The binder covers a mixed surface on a nuclear transport factor 2 family protein from Flavobacterium: a hydrophobic patch between helix and sheet, bordered by charged and polar side chains. The starting design, a 65-residue minibinder, meets it with a small sheet and one helix. The binding effects described here come from computed structures and predictions, and neither structures nor outcomes are measured.

Target: MRKLFLVGLIFTCQMITAQQAEVQKVIEDFFVAFHAKDTIKMKDFCDDKMILKIIEENKNQVFTESFSDLLRSIGTTPEDIKFQENILSYDIKIDGKLASVWAPYEFYVNGKLSHKGVDVFQLFYDEKQWKIISLIYNIR

Starting binder: MEELIRELLYALREKEKKEFSKGNLKISVDDGTLKIFYGGLTFVFDREDEEEAEFFLRRFLEIVQ

In silico complex, binder last:
């Protein structure tokens, strides 16, 4: 009886970590597409109307951008401008079909640090995959 | 375009404020920091990065002309 309880607990922990790993994988794959400027692939991971907001602390402002404008801007960024967003850690909370992710980042341009901040992702599970429905980040 | 770039870099060097917007491009200089916002992309340069800032200004201003 104690062995069956321990096996059941181990199985439950593995399922919880599998959900968190799946959410993290979606964000990692989103960034692979972002770094490649693959706007078609980026759409696979996102809701078409995802919220995108930028907190500009020095101006005490919040900028709102559409996902379509972000994709257009990536697609028109000059080829010799390469960017890399490095996620330092993932703090993932899941409740049913909702995931919330707190992800500190460093943003590099042509190999040089541009800025830092935190990416706050919200995701929705549509019974097939996790999709990004919100990204809000600050710039430090 | 050359005059605007010089004015933005002057503002960066002298820690003055200057802004420029056209289309989805916004450039903001404040307190020795130059920021380029491009439809949800953000690029940040300080005064030590003036040469890199000039390169990025030229590339993005060419896009919006």
């Amino acid at each position: 009886m104690r062995k069956l309880f321990l096996v059941g607990l181990i199985f439950t922990c593995q399922m919880i970590t599998a959900q968190q790993a799946e959410v993290q994988k979606v964000i990692e794959d989103f960034f692979v597409a972002f770094h490649a400027k693959d706007t078609i692939k980026m759409k696979d991971f996102c809701d078409d109307k995802m919220i995108l907001k930028i907190i500009e602390e020095n101006k005490n402002q919040v900028f709102t951008e559409s996902f379509s404008d972000l994709l257009r801007s990536i697609g028109t960024t000059p080829e010799d401008i390469k960017f890399q967003e490095n996620i330092l850690s993932y703090d993932i909370k899941i409740d049913g079909k909702l995931a919330s992710v707190w992800a500190p980042y460093e943003f590099y341009v042509n190999g040089k640090l541009s800025h830092k901040g935190v990416d706050v992702f919200q995701l929705f599970y549509d019974e097939k995959q996790w999709k990004i429905i919100s990204l809000i980040y600050n710039i430090r | 375009m050359e005059e605007l770039i010089r004015e933005l870099l002057y503002a960066l060097r002298e820690k003055e404020k200057k802004e420029f917007s056209k289309g989805n491009l916004k450039i903001s200089v404040d307190d020795g920091t130059l920021k380029i916002f491009y439809g949800g992309l953000t690029f940040v340069f300080d005064r030590e990065d003036e040469e890199e800032a000039e390169f990025f200004l030229r590339r993005f201003l060419e896009i919006v002309q």

Each candidate mutates the running best, initially this design, and is compared with it. Mutated positions always belong to the binder.

## Candidate 1: G40W+T42H

Loop residue G40 hydrogen bonds through its backbone to target Y137, while T42, on strand 4, bonds to Y137 and touches target H115 and I139. The pair is predicted to diminish binding sharply. W40 reaches target F34, L70 and I74, but H42 keeps only I139, and the binder's salt bridge to target K59 disappears. The added bulk may shift the sheet.

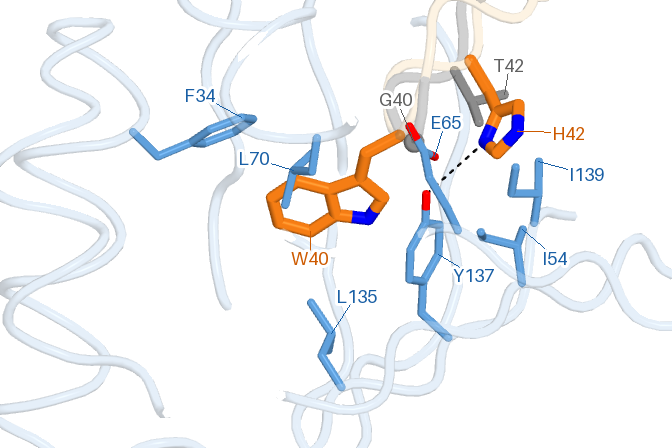
G40W+T42H near target F34, L70, Y137 and I139, with old side chains gray, new ones orange and target residues blue. In every panel, a dashed line is a polar contact in that particular model; only those that persist from model to model count as bonds in the text.

## Candidate 2: S28Q+L41I

On strand 2, S28 hydrogen bonds to target K59; on strand 4, L41 sits against target F34, L70, S73 and I74. Predicted binding is improved, making this the running best. Q28 lies along K59 and bonds to target Q61, while I41 touches S73, I74 and target F83. Longer polar reach or a better hydrophobic fit could be responsible.

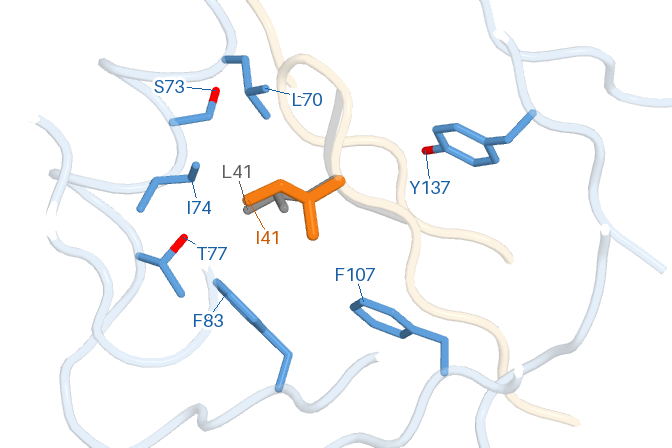
L41I beside target L70, S73, I74 and F83.

## Candidate 3: V44K+R59K

V44, on strand 4, touches target H115 and makes a backbone hydrogen bond to target S114. R59, on helix 2, meets target P78 and forms a salt bridge with target D80. These mutations are predicted to destabilize the complex. Both lysines retain those interactions, and K44 adds a bond to the backbone of target R140, so the contacts do not explain the decline.

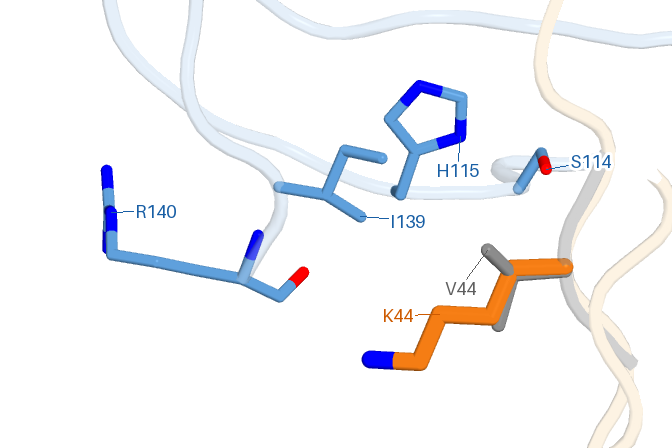
V44K with target S114, H115 and R140.

## Candidate 4: Q28K+V44R

Q28 contacts target K59 and Q61, and V44 rests against target H115. Predicted binding is greatly reduced. K28 only grazes the target, R44 loses H115, and binder E19 loses its salt bridge to K59. A positive charge placed near K59 may be repelled, though either mutation could contribute.

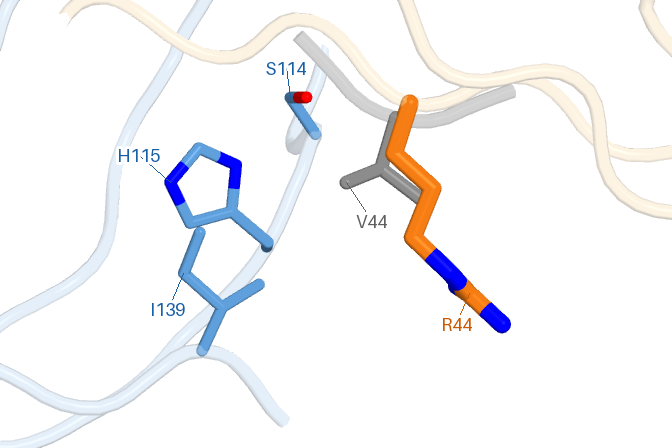
V44R near target S114, H115 and I139.

## Candidate 5: Y38N+T42Y

Y38, on strand 3, leans on target S73 and hydrogen bonds to target T76, while T42 bonds to target Y137. This combination is predicted to destabilize the complex severely. N38 keeps only a backbone bond to S73, and Y42 gives up Y137 and target H115 while gaining target E56. Both candidates replacing T42 fare badly, suggesting that a small hydroxyl side chain suits the spot, although neither changes it alone.

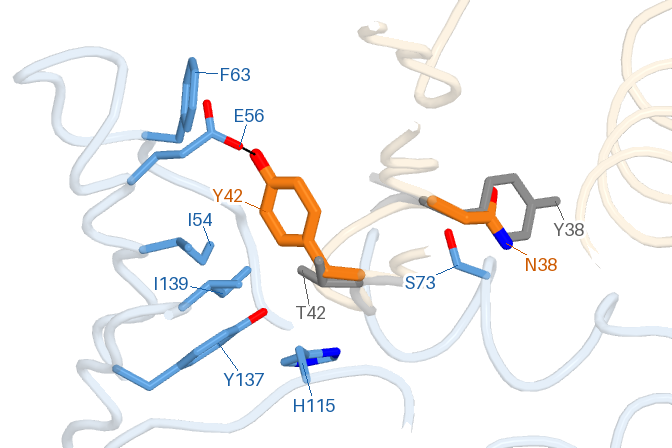
Y38N+T42Y among target E56, S73, Y137 and I139.

## Candidate 6: K35F+V44K

K35, on strand 3, forms a salt bridge with target E56, and V44 touches target H115. Predicted binding is essentially unchanged, so the running best stays. F35 lies against E56 and target I139, perhaps replacing charge pairing with nonpolar contact. K44 again keeps H115 and reaches the backbone of target R140.

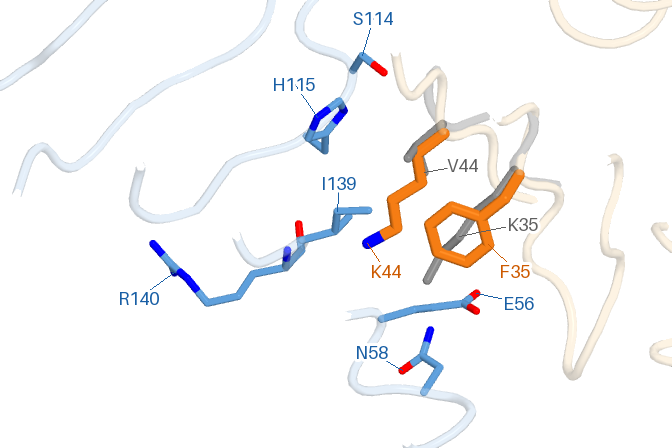
K35F+V44K beside target E56, H115, I139 and R140.

## Candidate 7: D49M+I63V

Loop residue D49 pairs with the charge of target K112, and I63, on helix 2, touches target P78. The changes are predicted to boost binding, and both are carried forward. M49 rests against K112, V63 keeps P78, and binder F55 and F56 gain target D80 and N110, respectively. The helix may settle more comfortably, but neither mutation can take sole credit.

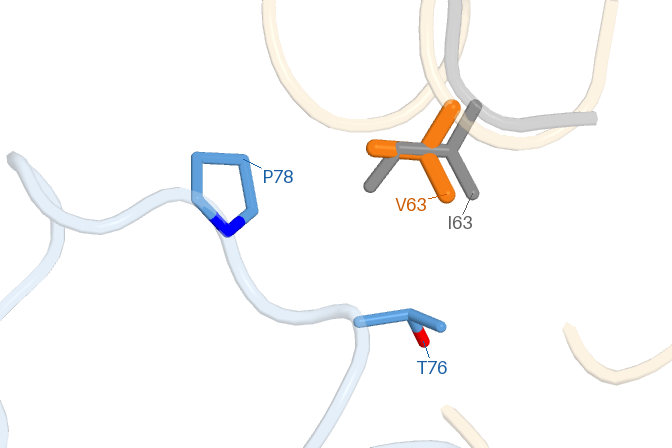
I63V next to target T76 and P78.

## Candidate 8: K17E+F56A

Loop residue K17 has no lasting target contact, whereas F56, on helix 2, touches target I81, V109 and N110. The pair is predicted to stabilize the complex and becomes the running best. A56 only brushes I81, which binder F55 now contacts, and E17 skims target K59. Removing the ring may let the helix sit better, or the charge reversal may suit the nearby lysine.

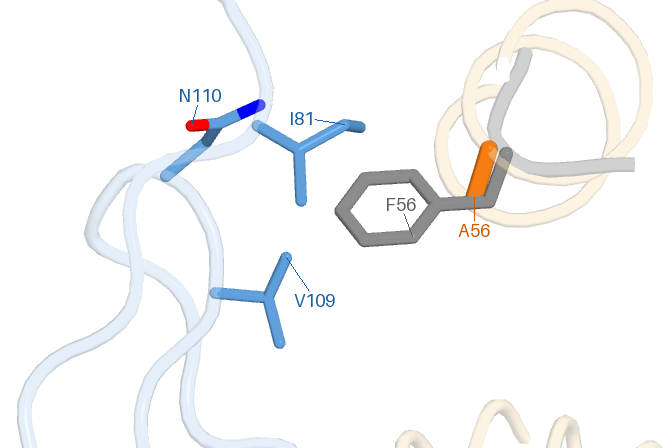
F56A with target I81, V109 and N110.

## Candidate 9: F20Y+V44K

F20, on strand 1, has no persistent contact with the target; V44 meets target S114 and H115. Predicted binding stays about the same, and neither mutation is kept. Y20 also remains out of contact, while K44 repeats its bond to target R140. Lysine seems tolerated here, which points tentatively to R59K as the problem in candidate 3.

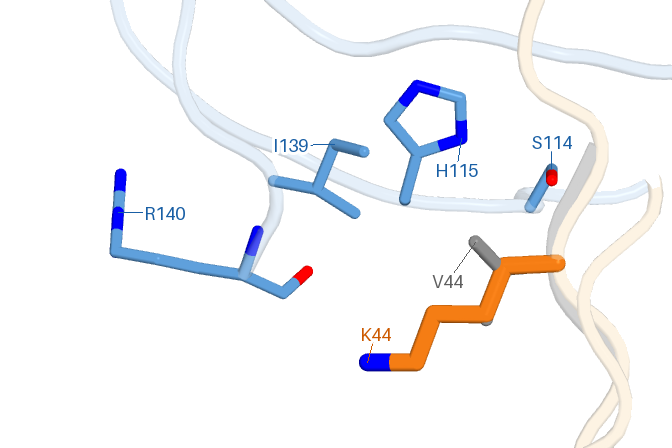
V44K alongside target S114, H115 and R140.

## Candidate 10: K35F+F43L

K35 pairs with target E56, and F43, on strand 4, nestles among target I81, F83, F107 and V109. Together the mutations are predicted to diminish binding. L43 retains only F83 and V109, and this time F35 finds no stable partner. Since candidate 6 tolerates K35F, the smaller leucine probably underfills the hydrophobic patch.

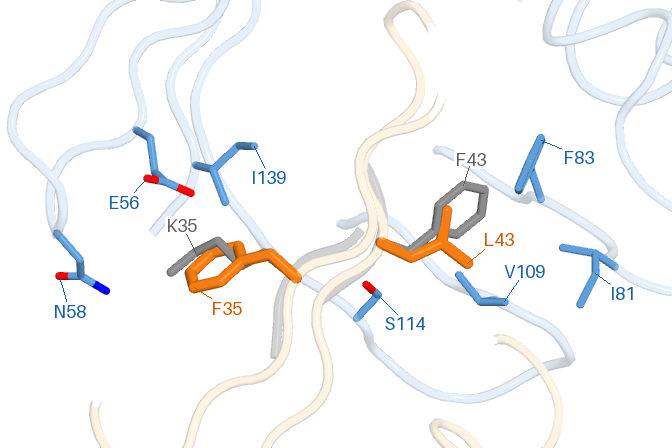
K35F+F43L near target E56, I81, F83 and V109.

## Candidate 11: Q28Y+A56S

In the running best, Q28 only skims target E56, K59, Q61 and F63, and A56 grazes target I81. The exchange leaves predicted binding roughly level and is not adopted. Y28 rests on K59 and F63, while S56 stays marginal. Extra contact at this edge apparently adds little.

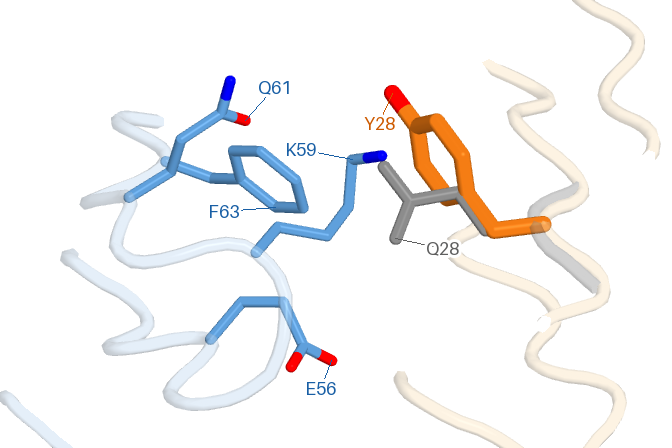
Q28Y with target E56, K59, Q61 and F63.

## Candidate 12: R59I+F60V

On helix 2, R59 forms a salt bridge with target D80, and F60 covers target T77, P78 and I81. Predicted binding is reduced. I59 touches P78 and I81 but cannot pair with a charge, and V60 loses steady contact. Both changes plausibly loosen the helix's hold on this target loop.

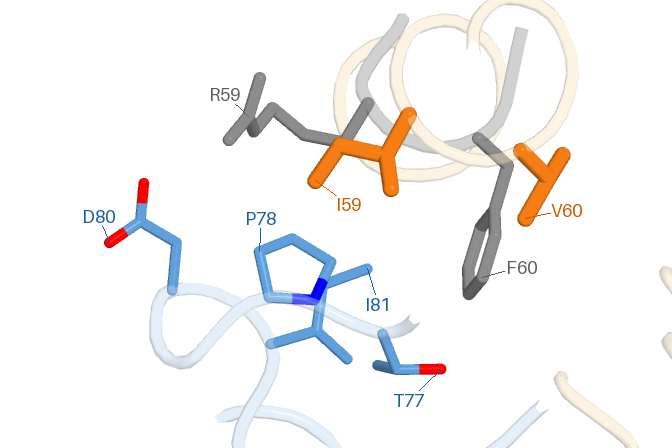
R59I+F60V beside target T77, P78, D80 and I81.

## Candidate 13: K26L+G39Y

K26, on strand 2, lies against target F63, and loop residue G39 makes backbone hydrogen bonds to target L70 and S73. The result is predicted to destabilize the complex markedly. L26 loses contact, and Y39 meets target D69, R72 and S73 at the expense of both backbone bonds. A large side chain probably keeps the turn from approaching the target helix closely.

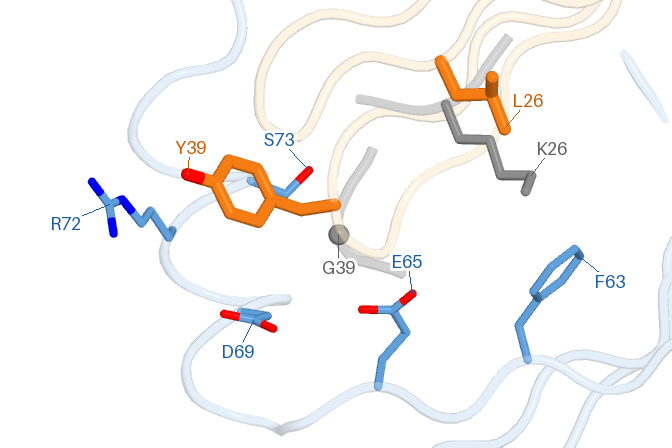
K26L+G39Y near target F63, D69, R72 and S73.

## Candidate 14: N24G+F43Y

Loop residue N24 hydrogen bonds to target S73, and F43 contacts target I81, F83, F107 and V109. This candidate is predicted to diminish binding. G24 loses its bond, while Y43 keeps all four neighbours, and binder G39 lets go of target L70. The cost could come from the lost bonds or from placing a hydroxyl in greasy surroundings.

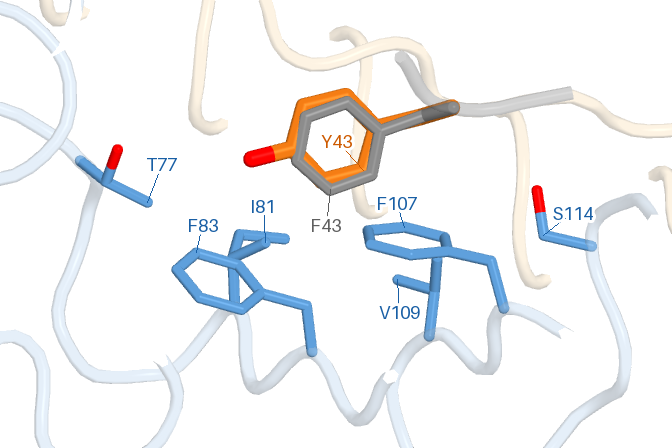
F43Y among target I81, F83, F107 and V109.

## Candidate 15: Q28M+I41L

Q28 lightly touches the area around target K59, while I41 meets target F34, S73, I74 and F83. Predicted binding hardly changes, and the running best stands. M28 lies against K59 and target F63, and L41 swaps F83 for target L70. Either branched side chain seems workable at 41, which cautions against crediting isoleucine alone for candidate 2.

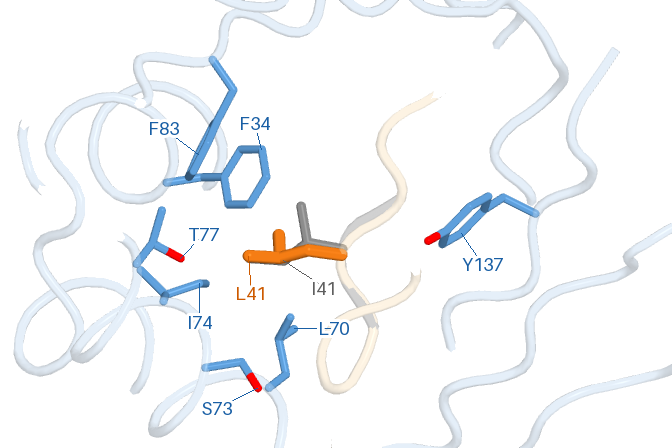
I41L with target F34, L70, I74 and F83.

## Candidate 16: Y38M+E52F

Y38 touches target S73 and hydrogen bonds to target T76; E52, on helix 2, forms a salt bridge with target K112. Predicted binding is reduced. M38 keeps just the backbone bond to S73, and F52 contacts target V109, N110 and K112 without pairing charges. The added hydrophobic contact apparently fails to repay what is lost.

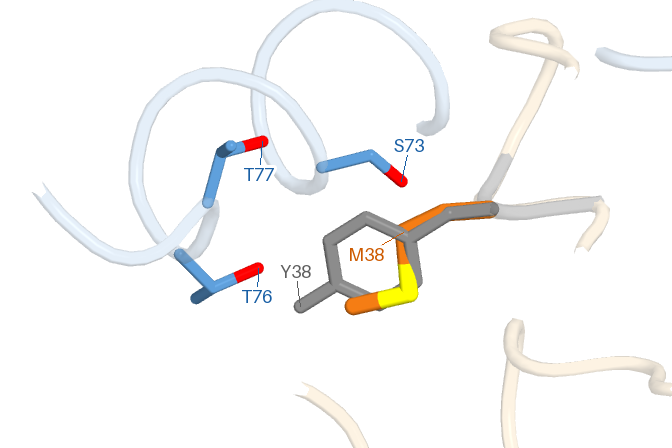
Y38M beside target S73, T76 and T77.

## Candidate 17: E19W+G39W

E19, on strand 1, forms a salt bridge with target K59, and the G39 backbone bonds to target L70 and S73. The two tryptophans are predicted to diminish binding greatly. W19 has no lasting partner, and W39 touches target D69, R72 and S73 without the backbone bonds. As with tyrosine at 39, binder N24 also loses S73, again suggesting a displaced turn.

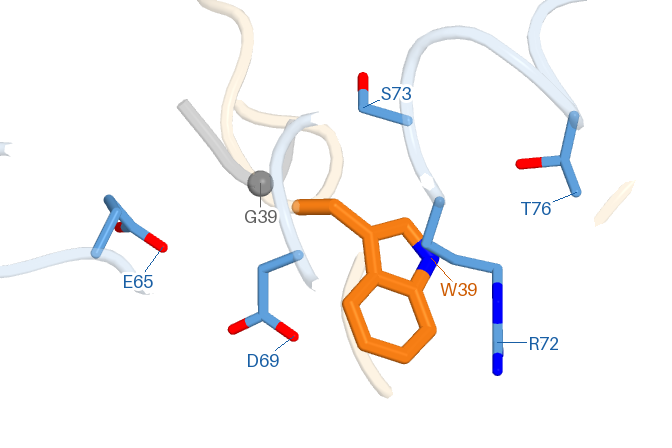
G39W near target D69, R72 and S73.

## What this target wants

The best design overall is candidate 8, carrying K17E+S28Q+L41I+D49M+F56A+I63V. Its predicted binding is much improved over the start, and its interface is modelled with confidence.

Final binder: MEELIRELLYALREKEEKEFSKGNLKIQVDDGTLKIFYGGITFVFDREMEEEAEFALRRFLEVVQ

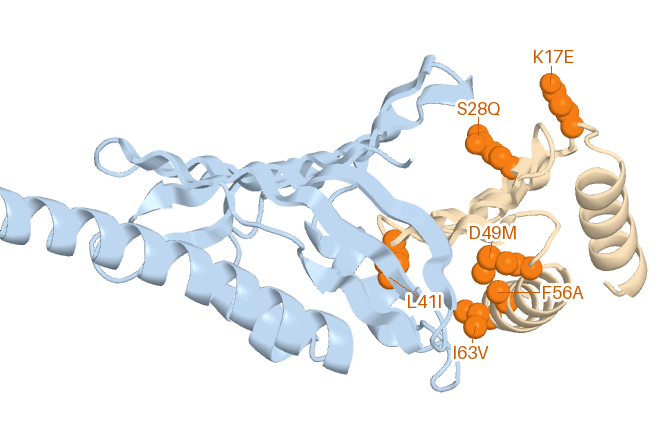
The whole final complex, with the target pale blue, the binder pale orange and side chains that differ from the start as orange spheres.

Because mutations come in pairs, preferences at single positions are inferences. At the centre, the predictions favor isoleucine or leucine at binder 41 against target F34 and I74, and phenylalanine at 43 against target I81, F83, F107 and V109. Around them, they favor glycines at 39 and 40, whose backbones bond to the target, threonine at 42 for target Y137, and tyrosine at 38 for target S73 and T76.

Along the binder's helix, the favored arrangement is F55 and F60 on the target loop around P78 and I81, with small residues accepted at 56 and 63. At the rim, the predictions favor keeping binder E19 with target K59, binder E52 with target K112, and binder R59 with target D80.

They argue against bulky rings at binder 39, 40 and 42, smaller replacements at 38, 43 and 60, and a positive charge at 28 near target K59. New contacts are a poor trade when they cost the turn its backbone hydrogen bonds.